Q: The target is a PemK/MazF family toxin from a type II toxin-antitoxin system of Lactococcus.

Its sequence is: MEEFDIIVAKVPFENSEDYKWRPVFILSVNSRAVKFLRITTKFATKSEYMQSKYFEIIDYIEAGLNRQSWIDTFRAYPLDDENFKIHVLGKLTERDFERFITFLSDTDFLLK

The starting minibinder is: NEEKKAELRAAGEAAFPEILAEVLAEYGATDPEYYREELASLVEELLRHYVKVNTPNSYQGFVNDVKDLIRDFLEL

Folding the sequences together gives this model.
């Protein structure tokens, strides 16, 4: 698993042992912690402010996704060091990655 | 207008725990303190946005966005 991978991971629900399989976008903030952004198909029903935080993946098939999808940049989530299972789907295309970096700059994205 | 912004800020701060309780009940989630801690900075960001915009719809926009935020976290 590498920074900027698109993966399917079991993500914990609450602080429970329950997990759900979700597509996520990997960010690495430092060598001790991995963070991720949600990938979602729910865009049209969001407010304009929330939509401004969603990055559209244009080449979603090439990235390993089967539906039109967005990276939700409103919140980064910690990927805990508990037992989790992952499967790598792919990566953004070069053009989508360049668009993503510009998007983060334009929206003043800050990893917290 | 500074008075209206202060009223909106106070109303939004009071609303968050109530919204959280409502949405958590819908999903059967049982640890409100966990979600409050995880979402507090983002709820603060939403509140700052709507206080800055300060329109007649700002309060409802804040409430709707907070509900969406909590639901997105629960459906993750």
């Amino acid at each position: 698993m590498e920074e900027f991978d698109i993966i399917v991971a079991k993500v914990p629900f609450e602080n429970s042992e329950d997990y759900k399989w979700r597509p996520v976008f990997i960010l690495s903030v430092n060598s001790r912690a991995v963070k991720f952004l949600r990938i979602t198909t729910k865009f049209a029903t969001k407010s304009e402010y929330m939509q401004s935080k969603y990055f559209e993946i244009i080449d979603y098939i090439e990235a390993g996704l089967n539906r039109q999808s967005w990276i939700d940049t409103f919140r980064a989530y910690p990927l805990d060091d508990e037992n989790f299972k992952i499967h790598v789907l792919g990566k953004l295309t070069e053009r989508d990655f360049e668009r993503f970096i510009t998007f983060l700059s334009d929206t003043d994205f800050l990893l917290k | 207008n500074e008075e209206k912004k202060a009223e909106l800020r106070a109303a939004g701060e009071a609303a968050f725990p109530e919204i959280l309780a409502e949405v958590l009940a819908e999903y059967g989630a049982t640890d409100p303190e966990y979600y409050r801690e995880e979402l507090a900075s983002l709820v603060e960001e939403l509140l700052r946005h709507y206080v800055k915009v300060n329109t007649p719809n700002s309060y409802q926009g804040f409430v709707n966005d907070v509900k969406d935020l909590i639901r997105d976290f629960l459906e993750l």

A: All the structures and outcomes that follow are computed from models of the binding interface, not measured.

Q: Is binding to the target preserved, improved or reduced following Tyr35Phe?

A: Reduced, in the prediction. Tyr35, in the binder's second helix, only grazes the target's Glu14. Phenylalanine keeps the ring without the hydroxyl and brushes the target's Arg75 instead, while the binder's Glu38 loses its backbone hydrogen bond to that arginine. This nearby loss may explain the decline. The starting design remains the reference.

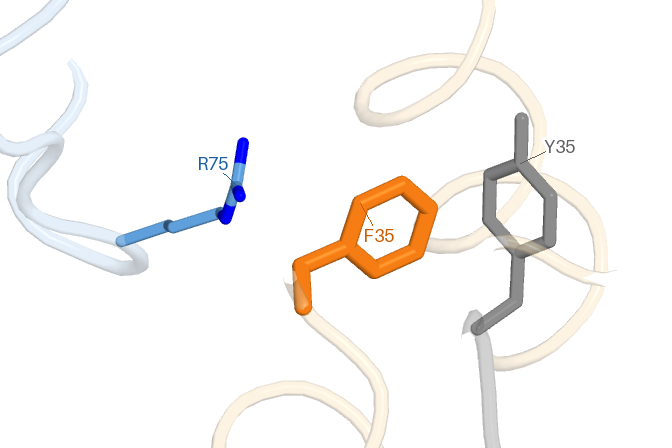
Tyr35Phe beside the target's Arg75, with the old binder laid onto the new pose, the old side chain in gray, the new in orange and the target residue in blue. Only one of the repeated predictions is pictured each time, with dashes for its possible hydrogen bonds; the description keeps to bonds found in a majority of the models.

Q: Is it true that Leu46Asp would leave binding unaffected?

A: No, predicted binding drops sharply. Leu46, in the second helix, rests against the target's Tyr49 and Phe74. With aspartate there, no reliable bound arrangement emerges. A likely reason is that a carboxylate gains little from giving up water to sit between aromatic rings.

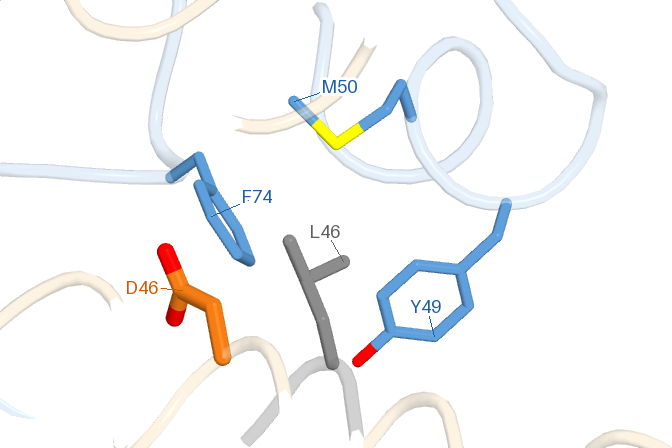
Leu46Asp laid onto the earlier design's pose, with the target's Tyr49, Met50 and Phe74.

Q: If we introduce Thr30Asn, should we expect the binder to improve?

A: No, expect no meaningful change. Position 30 lies in a binder loop, where neither polar side chain makes lasting contact with the target. The mutation is not carried forward.

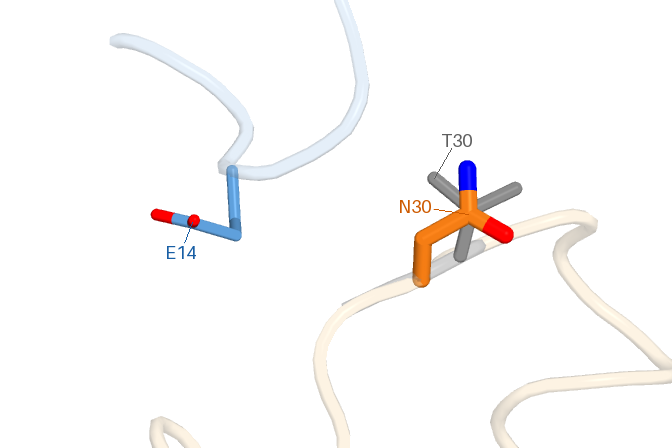
Thr30Asn, shown with the target's Glu14.

Q: What would you expect from Asp65Val?

A: Expect much weaker binding. Asp65, in the binder's third helix, hydrogen-bonds to the target's Ser47 and lies against its Met50. The valine candidate cannot be placed on the target with confidence. Its side chain has no way to accept that hydrogen bond, which may be the main cost.

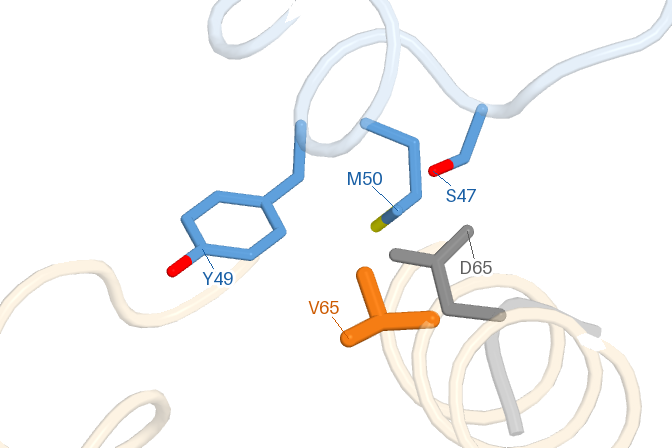
Asp65Val with the target's Ser47, Tyr49 and Met50.

Q: Does Glu45Val preserve, improve or reduce binding?

A: Predicted binding is preserved. Glu45, in the second helix, has a hydrogen bond to the target's Tyr49, a salt bridge to its Lys53 and contact with its Phe74. Valine keeps only the Phe74 contact. The polar links seem to add little net benefit, perhaps because water competes for them. The reference keeps Glu45.

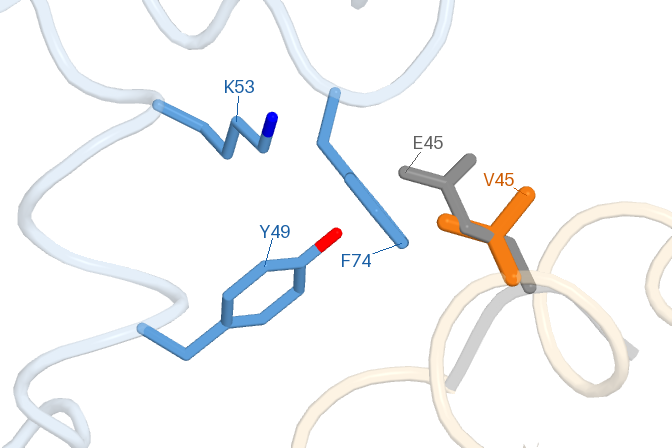
Glu45Val with the target's Tyr49, Lys53 and Phe74.

Q: Would Glu38Gln leave binding unaffected?

A: No, binding is predicted to rise. Glu38, in the second helix, meets the target's Arg75 through a backbone hydrogen bond and a salt bridge. Glutamine keeps the backbone bond and replaces the salt bridge with a hydrogen bond. A neutral amide may be cheaper to withdraw from water while still offering the arginine an acceptor. This candidate becomes the reference.

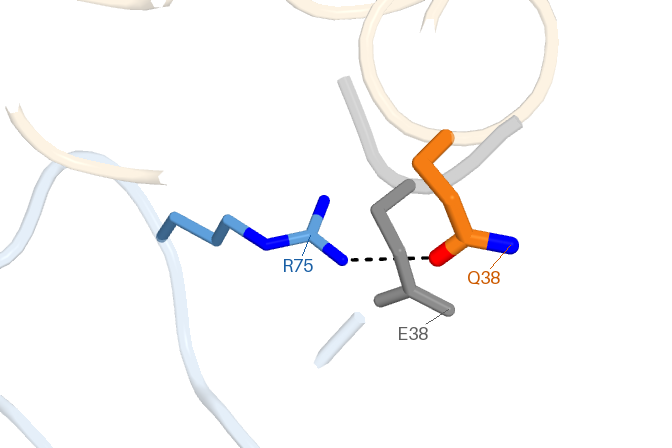
Glu38Gln beside the target's Arg75.

Q: Should we expect an improvement from adding Ala40Ser?

A: No, expect about the same result. Although position 40 is also in the binder's second helix, neither alanine nor serine steadily touches the target, so the added hydroxyl has no apparent partner there. Ala40 stays.

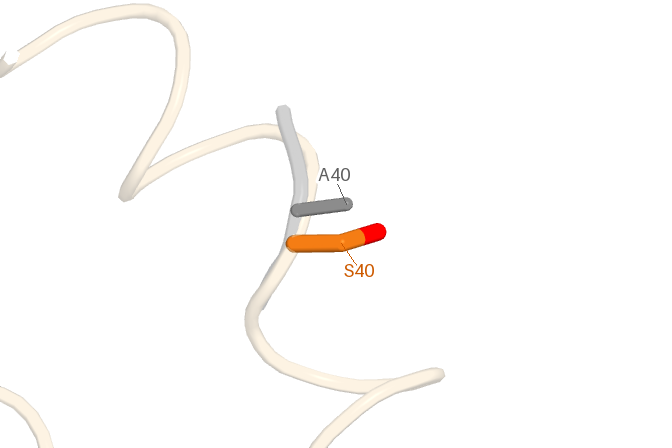
Ala40Ser, with no target residue near enough to be drawn.

Q: What would you expect if Asp72Trp were applied to the binder?

A: Far weaker binding is expected. The binder's Asp72, in the third helix, sits against the target's Arg38 and forms salt bridges with both that residue and the target's Lys46, despite the like charge of the target's own Asp72 nearby. Tryptophan leaves the complex uncertain. Lost charge and added bulk could both contribute.

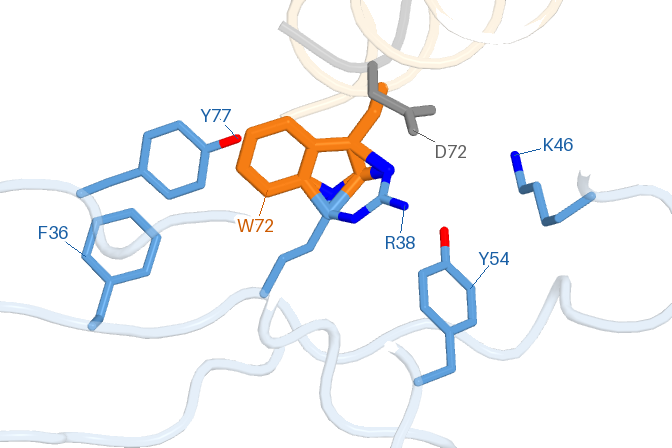
Asp72Trp with the target's Phe36, Arg38, Lys46, Tyr54 and Tyr77.

Q: Is binding preserved, improved or reduced after Leu46His?

A: Greatly reduced, by prediction. Leucine's packing against the target's Tyr49 and Phe74 gives way to an unreliable placement of the binder. Histidine has a ring, but a polar one. Taken with the aspartate result, this suggests that the aromatic patch prefers a nonpolar partner here.

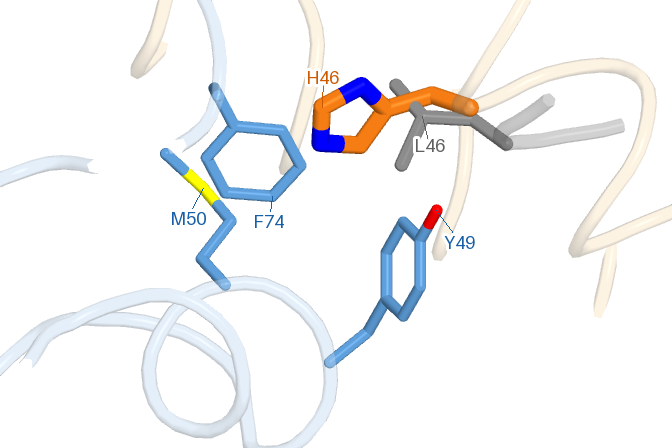
Leu46His with the target's Tyr49, Met50 and Phe74.

Q: Is it true that His49Arg would make no difference?

A: No, computed binding falls steeply. The binder's His49, in the second helix, leans on the target's Tyr49, and the arginine candidate has no convincing bound position. A long, flexible, charged chain may be a poor substitute for a compact ring against tyrosine.

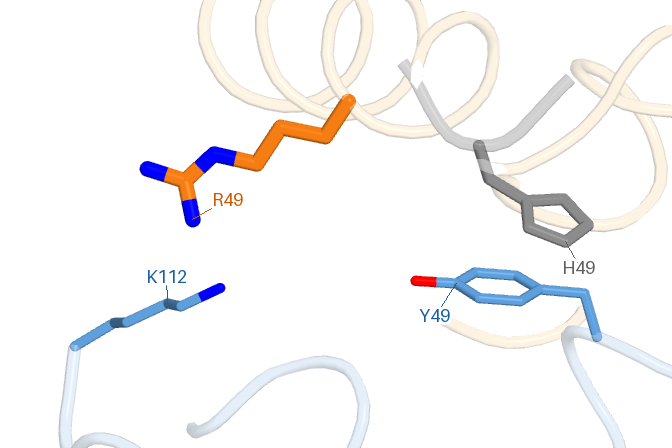
His49Arg laid onto the earlier design's pose, with the target's Tyr49 and Lys112.

Q: If we introduce His49Leu instead, should the binder improve?

A: No, expect a large decline. Here too the model cannot settle on a complex once histidine's contact with the target's Tyr49 is gone. Leucine is uncharged, so charge alone cannot account for both results. Histidine's flat shape may be what matters.

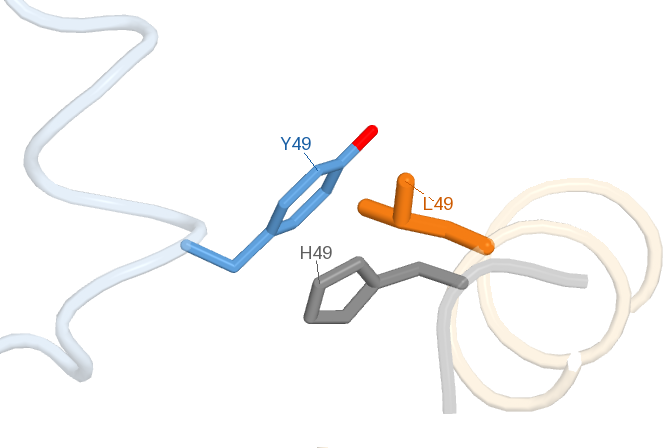
His49Leu laid onto the earlier design's pose, beside the target's Tyr49.

Q: What should we expect from Leu74Ile?

A: Expect stronger binding, probably. Leu74, in the binder's third helix, only skims the target's Phe13 and Glu14, and isoleucine skims just Glu14. Nearby, however, the binder's Leu76 gains a backbone hydrogen bond to the target's Arg22. The different branching may shift the end of the chain, though the contacts at position 74 itself do not explain the gain. Leu74Ile joins Glu38Gln in the reference.

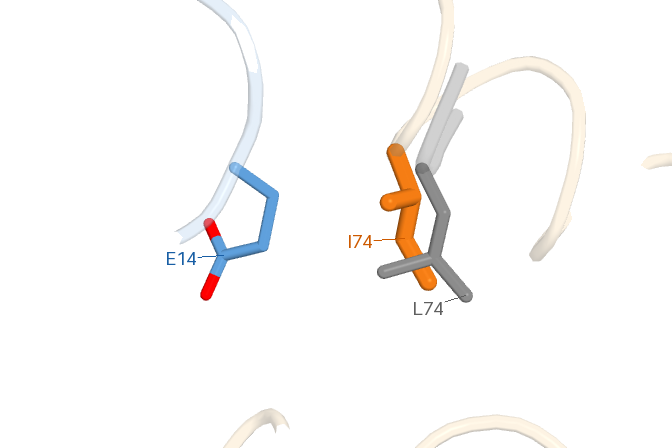
Leu74Ile beside the target's Glu14.

Q: Does Asp72Pro leave binding preserved, improved or reduced?

A: Heavily reduced, as modelled, with no dependable bound structure. Proline cannot replace aspartate's salt bridges to the target's Arg38 and Lys46. It also lacks a backbone amide hydrogen, so it may disturb the third helix as well.

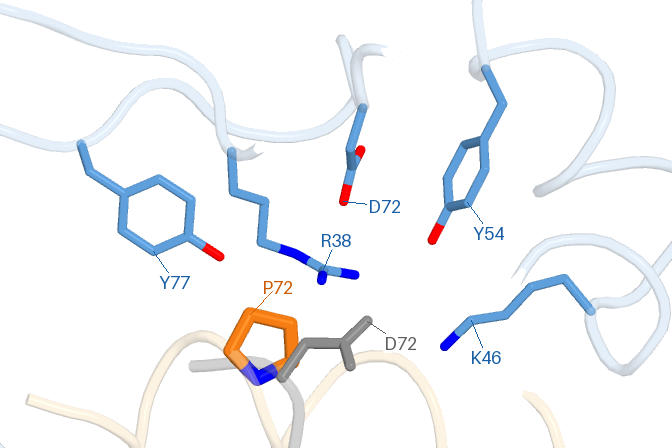
Asp72Pro laid onto the earlier design's pose, with the target's Arg38, Lys46, Tyr54, Asp72 and Tyr77.

Q: Would binding be unaffected by Asp65Tyr?

A: No, it is predicted to drop a long way. Aspartate reaches the target's Ser47 and Met50, whereas the tyrosine candidate's position is left in doubt. Tyrosine can form hydrogen bonds, but its hydroxyl lies much farther from the backbone. Together with valine, it points to a need for a short acceptor.

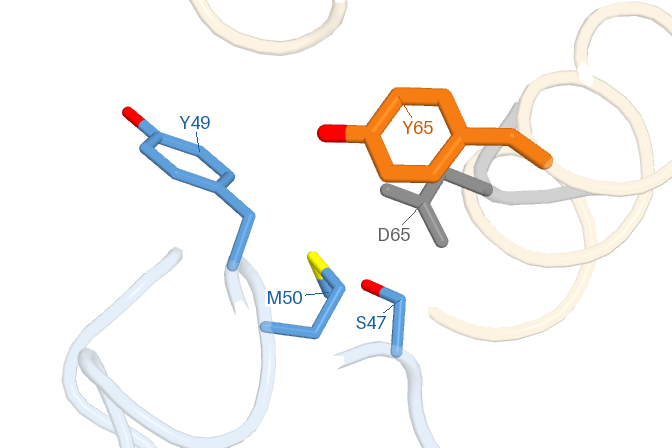
Asp65Tyr laid onto the earlier design's pose, with the target's Ser47, Tyr49 and Met50.

Q: Should we expect Tyr35Lys to improve the binder?

A: No, expect a steep decline. In the current reference, Tyr35 lies against the target's Glu14 and hydrogen-bonds to it. Lysine could in principle pair with that glutamate, yet no trustworthy complex appears. Since phenylalanine also fares worse, the ring and the hydroxyl may both be useful.

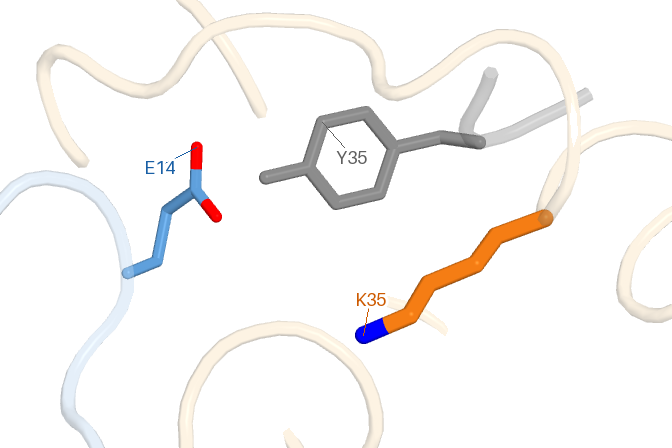
Tyr35Lys laid onto the earlier design's pose, beside the target's Glu14.

Q: What would you expect with Asp72Gln?

A: Expect much weaker binding, with the binder's placement unresolved. Glutamine is polar and comfortable in a helix, but it cannot form salt bridges to the target's Arg38 and Lys46. Tryptophan, proline and glutamine all remove the negative charge, making that the simplest shared explanation.

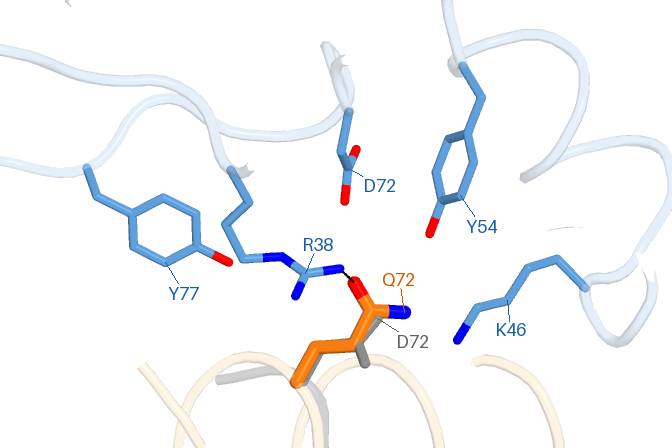
Asp72Gln with the target's Arg38, Lys46, Tyr54, Asp72 and Tyr77.

Q: Is binding preserved, improved or reduced following Leu42Asn?

A: Improved, according to the prediction. Leu42, in the second helix, nestles against the target's Phe74 and Arg75. Asparagine keeps both contacts and adds a hydrogen bond to Arg75. The binder's Leu39 also comes to rest on that arginine, while its Leu76 loses contact with the target's Val11. The closer engagement of Arg75 plausibly outweighs that loss, and this candidate becomes the reference.

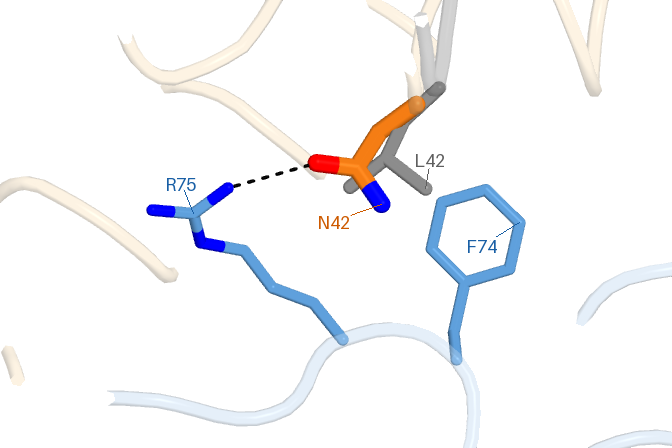
Leu42Asn with the target's Phe74 and Arg75.

Q: Which design is best overall?

A: The one carrying Glu38Gln, Leu42Asn and Leu74Ile. It is predicted to bind far better than the starting design, and its modelled interface is confident.

Its sequence is: NEEKKAELRAAGEAAFPEILAEVLAEYGATDPEYYREQLASNVEELLRHYVKVNTPNSYQGFVNDVKDLIRDFIEL

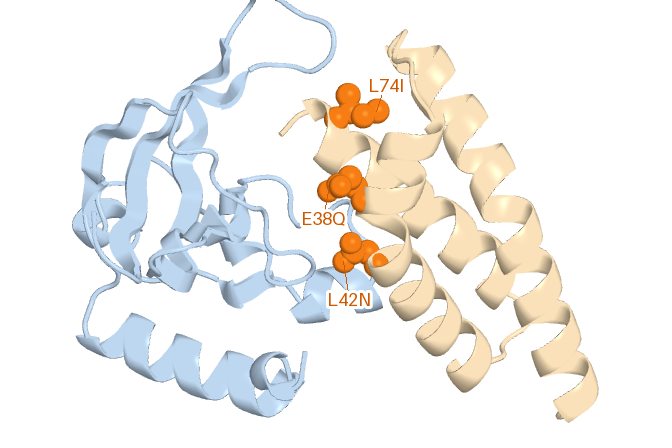
The whole final complex, with the target in pale blue, the binder in pale orange and the side chains that differ from the start as orange spheres.

Q: What does this target want from a binder?

A: Around the target's Arg75, the predictions favor neutral hydrogen-bonding amides at binder positions 38 and 42, with packing from the binder's Leu39 and Phe73. The target's Arg38 and Lys46 instead appear to want a negative charge, supplied by the binder's Asp72.

Against the target's Tyr49 and Phe74, they favor a nonpolar leucine at binder position 46 and a histidine ring at 49, with the binder's Leu69 adding contact. They also favor the binder's short Asp65 toward the target's Ser47, tyrosine at binder position 35, and isoleucine over leucine at 74. The binder's Leu76 covers the target's Phe36, Arg38 and Tyr77, though no candidate replaces it.

Binder positions 30, 40 and 45 tolerate the mutations tried. The changes to avoid, on these predictions, are making position 46 polar, removing the charge at 72, giving up the ring at 49, and losing the hydrogen-bonding groups of Asp65 and Tyr35.